The target was a DUF2513 domain-containing protein from an unclassified Fibrobacter, possibly one domain of a longer chain. Its binding site was mostly helical, formed by a middle stretch of the sequence together with the C-terminal end.

Target sequence: MKRDMDLIREIMQDIERTPAGEIWDGEKFAASRNRADVVYTVRLLEQHGFISECTDDTFNGIDFRGCRVDILPTGYDFLDASRNNTLWQKFKDKIKNETPAFTLKLAVELLFKMAGEGLLG

The starting binder was a nanobody: QVQLVESGGGLVQAGGSLRLSCTASGRTSSIGSMAWFRQAPGKERDRVSAITSIPDLTWYHDSVKGRFTISRDNAKNTVYLQMNSLKPEDTAVYYCAASEYPLAKDEERYQYWGQGTQVTVSS

Here is the predicted structure of the unmutated complex.
């Protein structure tokens, strides 16, 4: 499964739009997309501390219903850093030719470096 | 549960130097960034410098840029503020602060605070 940075940003933004106290509707989000890609990407976000673990996970998949996902501090900073479309496109261009071994951790470190001086103040 | 302990404050003549240290203990893996703040009597507390969990990303307030250097020793869970060319205007209580946010900007994003250390710069 290949990391999709646009899908990562889309999922994070969709979770952010979920009103306080409501459950993120991951099934609705996945309905218009490749579900396997969405499941893989959600697990990647959980593993990297962008969002909390909230689903009743099975060995074969994630059930997006019945639990609340919380955005964690690194996830909020990712949202802030990824919100500017001009910077986002430059970031994607910089990682475009990277091998599959180029991890989400490395990609996020690059994005934070590109955005971070402005976001730090 | 993160505890921060500052040291290195004191009295110094203008033009002199001091190095502040801040050692973190407890759940230090949750720290995304650290900063130094200062507060002079009757003034608002201001952020002086910050360093992120991302290596070599630092920030300085314009009033200290070029004179102060923030650095980190991850093995010791310690952040340093090297203060050179000190001016009487640098006189303040200096606070170490830590945030779970890697890119914390505003004071309200800092969850953990030290007790502060006094720096006094005499004319």
């Amino acid at each position: 499964m290949k990391r999709d940075m646009d899908l990562i940003r889309e999922i994070m933004q969709d979770i952010e739009r979920t009103p306080a106290g409501e459950i993120w509707d991951g099934e609705k989000f996945a309905a218009s997309r490749n579900r396997a890609d969405v499941v893989y990407t959600v697990r990647l976000l959980e593993q990297h501390g962008f969002i909390s673990e909230c689903t009743d996970d099975t060995f074969n998949g994630i059930d997006f219903r019945g639990c609340r996902v919380d955005i964690l501090p690194t996830g909020y900073d990712f949202l802030d850093a990824s919100r500017n479309n001009t910077l986002w496109q430059k970031f994607k261009d910089k990682i475009k030719n990277e091998t599959p071994a180029f991890t989400l951790k490395l990609a996020v470190e690059l994005l934070f470096k590109m955005a971070g001086e402005g976001l730090l103040g | 549960q993160v505890q921060l302990v500052e040291s290195g404050g004191g009295l110094v003549q203008a033009g002199g130097s001091l190095r502040l240290s801040c050692t973190a203990s407890g759940r230090t893996s949750s720290i995304g960034s650290m900063a130094w703040f200062r507060q002079a009597p009757g003034k608002e507390r201001d952020r002086v410098s910050a360093i992120t969990s991302i290596p070599d990303l630092t920030w300085y307030h314009d009033s200290v840029k070029g004179r102060f250097t923030i650095s980190r020793d991850n093995a010791k869970n310690t952040v340093y503020l090297q203060m050179n060319s000190l001016k009487p205007e640098d006189t303040a209580v200096y606070y170490c602060a830590a945030s779970e946010y890697p890119l914390a900007k505003d004071e309200e994003r800092y969850q953990y605070w030290g007790q502060g250390t006094q720096v006094t710069v005499s004319s």

Residues are numbered sequentially along each chain, without an antibody numbering scheme. All structures and outcomes here were computed, and none was confirmed by experiment.

At the start, the binder's CDR2 loop lay against target F112, G116, L120 and G121, and its framework residue R47 hydrogen-bonded to the backbone of target L120. CDR3 reached from that C-terminal patch across to target P73, T74, Y76 and D77, where binder R109 formed a salt bridge with D77. Each trial mutated the best design so far, called the parent.

## Trial 1: W59Y and A104W

With W59Y in CDR2 and A104W in CDR3, the design was expected to be a much weaker binder than the parent. Binder W59 had rested against target L120 and G121, while A104 only grazed target D77 and L120. The variant could not be placed reliably. A smaller ring at 59 or crowding at 104 might have been responsible, and neither mutation was kept.

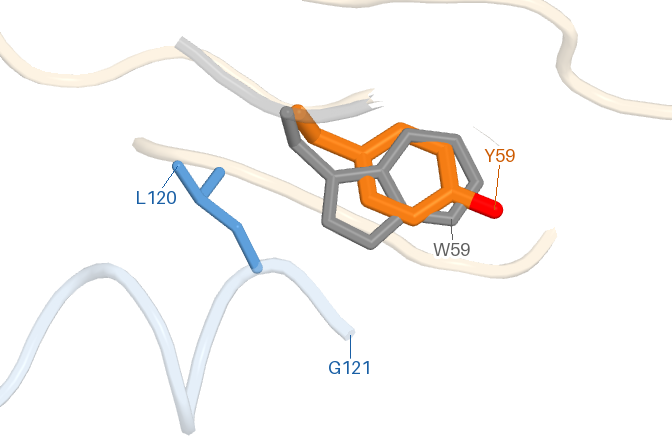
W59Y is overlaid on the parent's pose near target L120 and G121, with the old side chain gray, the new one orange and target residues blue. Here and below, any dashes link polar atoms that lie close in one sampled model; the text counts only contacts that most of the models share.

## Trial 2: D56E and P102R

D56E in CDR2 and P102R in CDR3 gave what was expected to be a stronger binder, which became the parent. Neither acid at binder position 56 touched the target steadily. Binder P102 had sat against target T74 and F112. Arginine kept the F112 contact and engaged target D77 through both a salt bridge and a hydrogen bond from its own backbone.

Proline has neither a positive charge nor a backbone NH, so arginine plausibly suited this acidic spot better, although its effect was not isolated. Elsewhere, binder P55 reached target E109, binder Y101 left target D77, and binder L103 lost target F112 and L120.

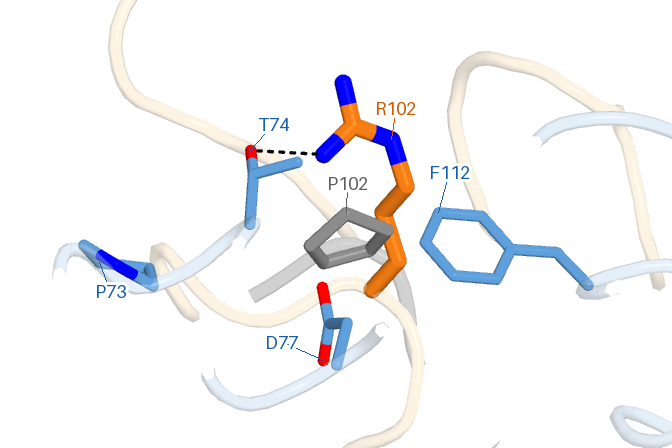
P102R is shown with target P73, T74, D77 and F112.

## Trial 3: D106P

The CDR3 mutation D106P was expected to make a weaker binder and was dropped. Neither residue had a steady target contact, and binder L103 regained target L120, so the contacts did not explain the decline. Proline may have restricted the loop's shape unfavorably.

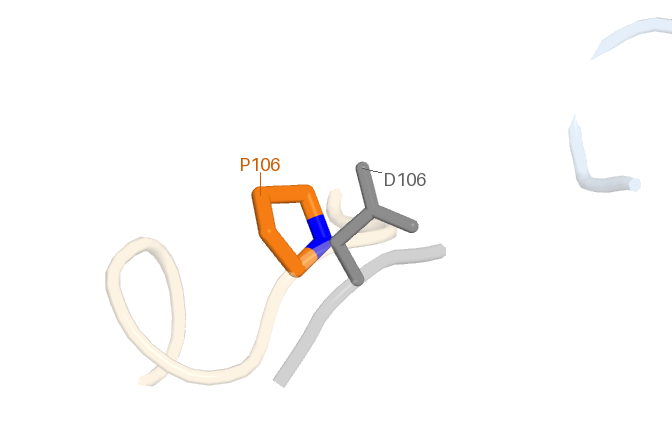
D106P is shown with no target residue close enough to draw.

## Trial 4: T52V and E100P

Combining T52V in CDR2 with E100P in CDR3 produced a predicted stronger binder, and both were carried forward. Binder position 52 still touched target L120, and position 100 still touched target P73. Each mutation put a nonpolar side chain against a nonpolar partner, so either could have helped. Binder E56 also gained a backbone hydrogen bond to target K113, while binder R102 lost its salt bridge with target D77.

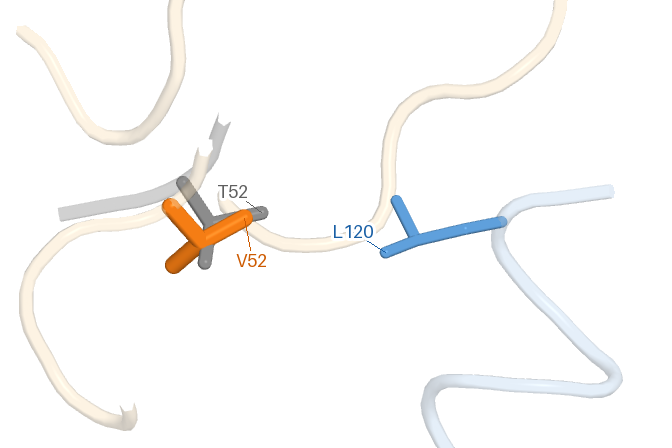
T52V is shown beside target L120.

## Trial 5: P55V and E56D

The CDR2 pair P55V and E56D was expected to yield a far weaker binder, so the parent stayed. Binder P55 had nestled against target F112 and K113, and the backbone of E56 had hydrogen-bonded to that lysine. No dependable arrangement emerged for the variant. Aspartate at 56 had been compatible with the starting interface, which cast some suspicion on the loss of proline's rigid turn.

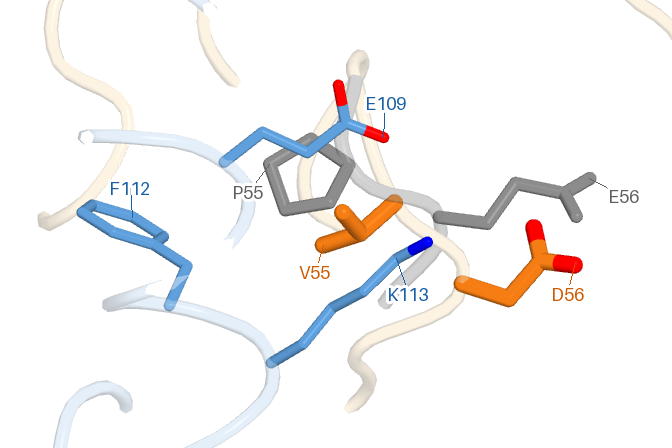
P55V and E56D are shown with target E109, F112 and K113.

## Trial 6: K105R and R109H

A design carrying K105R and R109H in CDR3 was expected to be a much weaker binder and was set aside. In the parent, binder K105 touched target L120, and binder R109 now paired with target D80. The new contacts were too uncertain to read. Histidine is shorter than arginine and mostly uncharged, making it a poorer partner for aspartate, but the cause remained unresolved.

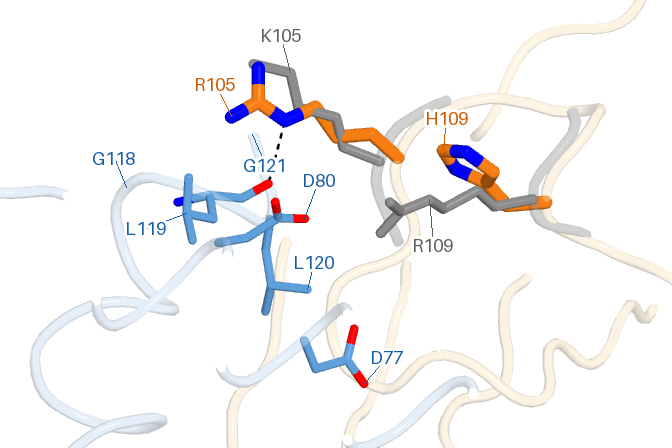
K105R and R109H are shown with target D77, D80 and G118 through G121.

## Trial 7: E56F and Y101W

After E56F in CDR2 and Y101W in CDR3, the prediction was a far weaker binder, and neither was retained. Binder F56 kept the backbone hydrogen bond to target K113. Binder Y101 had covered target P73, Y76 and D77, whereas tryptophan reached only Y76 and D77. The larger ring may have fitted poorly beside target P73, or removing an acid near target K113 may have been costly.

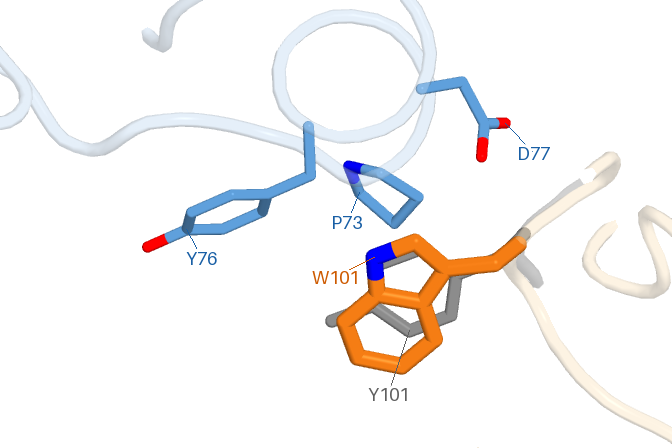
Y101W is shown with target P73, Y76 and D77.

## Trial 8: L57P and Y101T

L57P in CDR2, together with Y101T in CDR3, was expected to give a much weaker binder, leaving the parent in place. Binder L57 had spanned target K113, G116 and L120, and binder Y101 had lain along target P73, Y76 and D77. The variant had no trustworthy placement. Both mutations shortened contacting side chains, and proline might also have distorted CDR2.

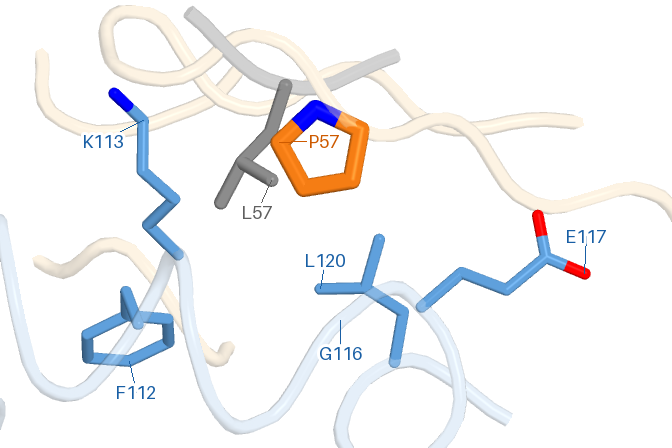
L57P is shown with target F112, K113, G116, E117 and L120.

## Trial 9: A104L

On its own, A104L in CDR3 was predicted to make a far weaker binder and was discarded. The alanine had brushed target L120, and leucine merely brushed target L119, so the added bulk bought little contact. The salt bridge between binder R109 and target D80 also disappeared, perhaps a sign that the loop had shifted to accommodate a larger residue.

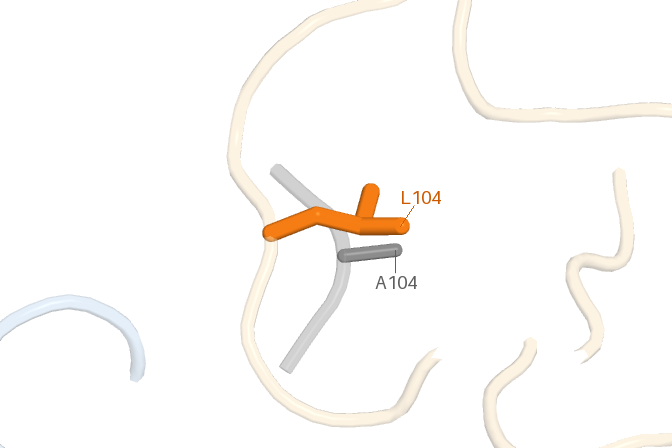
A104L is shown without target residues, as none is near enough to draw.

## Trial 10: Y101N and R109K

The CDR3 mutations Y101N and R109K left a design expected to be a much weaker binder, and the parent stood. Binder Y101 had contacted target P73, Y76 and D77, and binder R109 had bridged to target D80. The new complex could not be modelled with confidence. Lysine preserved the charge, so replacing a broad ring with small, polar asparagine seemed the likelier cause.

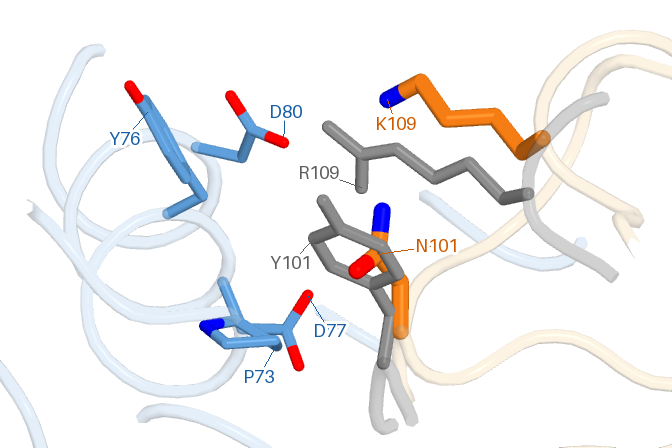
Y101N and R109K are shown with target P73, Y76, D77 and D80.

## Trial 11: P55G and R102M

With P55G in CDR2 and R102M in CDR3, a far weaker binder was expected, and both were dropped. Binder P55 had touched target F112 and K113, while binder R102 touched F112 and hydrogen-bonded through its backbone to target D77. How the variant would sit was unclear. Glycine may have loosened CDR2, and methionine offered no charge to complement target D77.

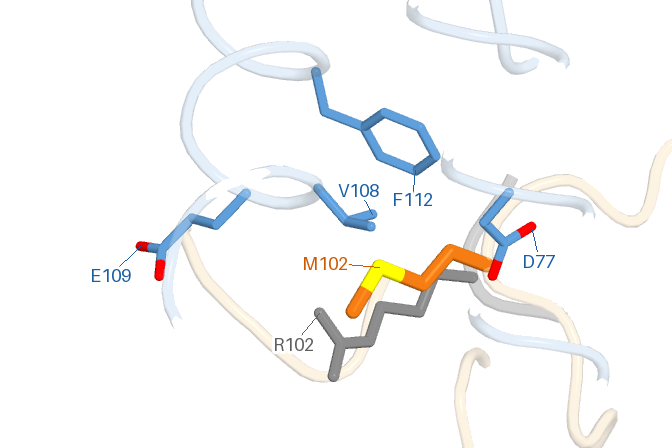
R102M is shown with target D77, V108, E109 and F112.

## Trial 12: P55H and R102K

P55H and R102K, at the same positions, were expected to produce a much weaker binder and were not kept. Binder H55 hydrogen-bonded to target E109 and still touched target K113, but gave up target F112. Binder K102 retained the backbone bond to target D77 and the contact with F112. Binder E56 and L57 both lost their hold on target K113. The losses clustered in CDR2, pointing toward histidine without clearing lysine.

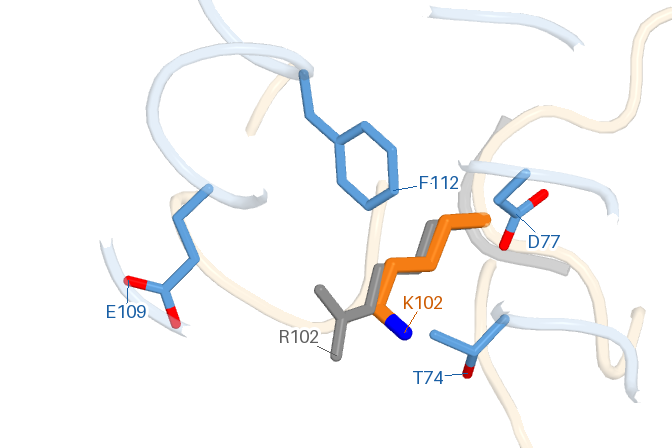
R102K is shown with target T74, D77, E109 and F112.

## Trial 13: L103W

The single CDR3 mutation L103W was expected to make a stronger binder, and this design became the parent. Leucine had contacted only target D77, including a hydrogen bond from the binder's backbone. Tryptophan instead hydrogen-bonded to the backbone of D77 and spread across target D77, D80, F112, G116 and L119.

Its broad ring and NH donor probably suited a space between the two helical parts of the site that leucine had underfilled. Binder R102 also recovered its salt bridge with target D77, and binder K105 gained a hydrogen bond to the backbone of target G118.

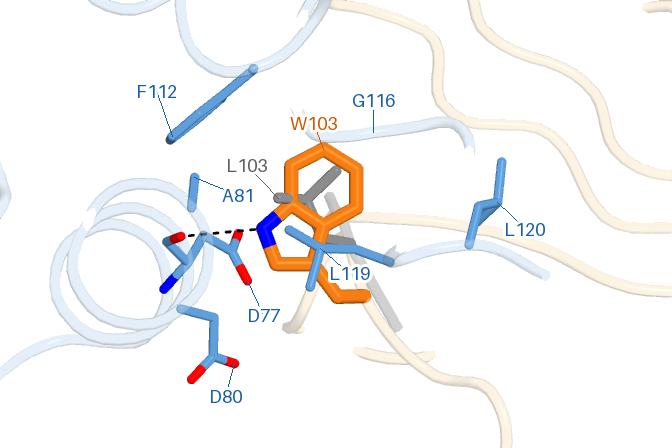
L103W is shown with target D77, D80, A81, F112, G116, L119 and L120.

## Trial 14: T58R and R109K

Carrying T58R in CDR2 and R109K in CDR3, the design was expected to be about as strong a binder as the parent, which was retained. Binder position 58 only skimmed target L120 with either residue. Binder K109 made no steady contact, giving up arginine's salt bridge with target D80. That bridge appeared dispensable in this parent, unless T58R compensated for it.

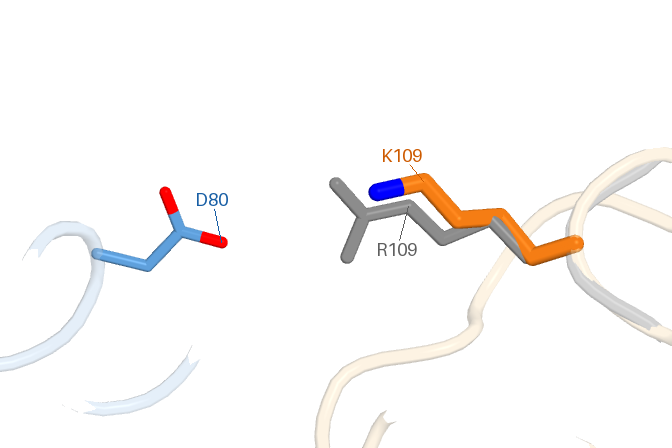
R109K is shown with target D80.

## Trial 15: V52H and T58I

V52H and T58I in CDR2 resulted in a predicted far weaker binder, so neither was adopted. Binder V52 had pressed against target L120, which T58 hardly reached. No reliable complex was obtained. The larger, more polar histidine may have fitted badly against that leucine, though isoleucine could also have contributed.

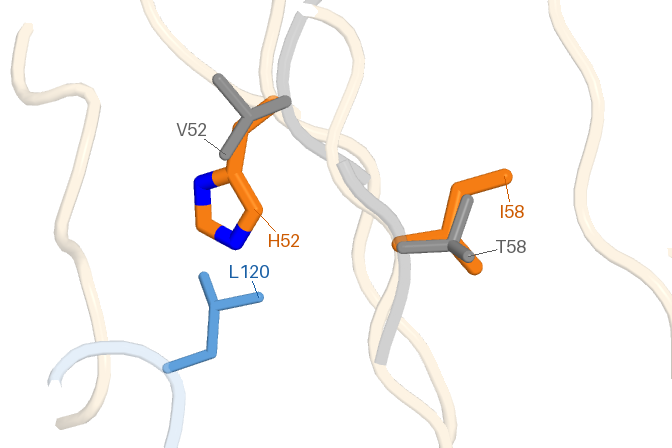
V52H and T58I are shown beside target L120.

## Trial 16: Y101L and K105R

The CDR3 pair Y101L and K105R was expected to give a binder of roughly unchanged strength, and the parent was kept. Binder L101 held target P73 but lost target Y76. Binder R105 still touched target L119 and L120, but lost target G121 and the hydrogen bond to G118. The bridge from binder R109 to target D80 also vanished. These contacts may have mattered little once binder W103 was present.

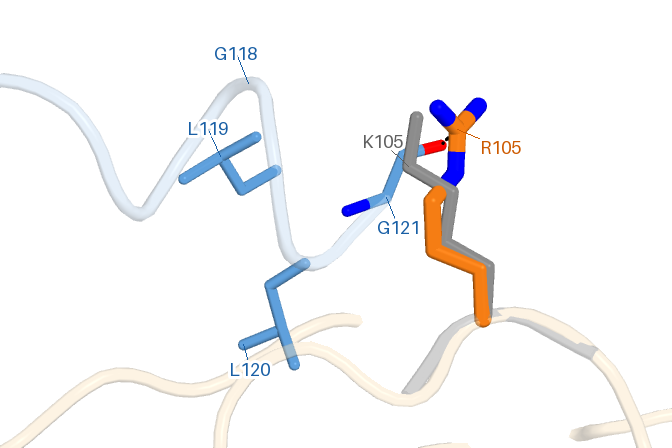
K105R is shown with target G118, L119, L120 and G121.

## The final design

The best design came from trial 13 and carried T52V, D56E, E100P, P102R and L103W. It was expected to be a much stronger binder than the starting nanobody, and its interface was predicted with confidence.

Final sequence: QVQLVESGGGLVQAGGSLRLSCTASGRTSSIGSMAWFRQAPGKERDRVSAIVSIPELTWYHDSVKGRFTISRDNAKNTVYLQMNSLKPEDTAVYYCAASPYRWAKDEERYQYWGQGTQVTVSS

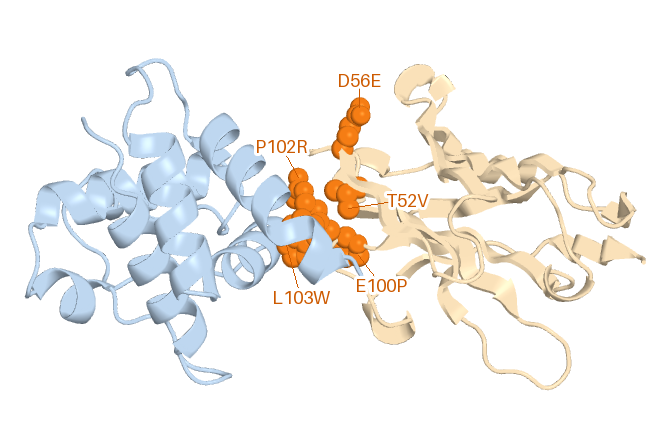
The final complex is shown with the target pale blue, the binder pale orange and side chains that differ from the start as orange spheres.

The predictions favored a binder that joined the region around target D77 to the largely nonpolar surface from F112 to L120. The clearest evidence was for tryptophan at binder position 103, the only improvement made in isolation. Arginine at 102, facing target D77 and F112, and compact nonpolar residues at 52 and 100, facing target L120 and P73, were favored within paired mutations. Binder P55, E56, L57 and W59 lined the target's C-terminal stretch, and every pair that replaced one of them fared much worse.

At binder position 101, the predictions favored a side chain that reached target P73, with tyrosine retained and leucine tolerated alongside K105R. Positions 105 and 109 accepted swaps between lysine and arginine once W103 was in place. The predictions argued against bulk at 104 and proline at 106 and, less certainly, against histidine at 52 and tryptophan or small polar residues at 101.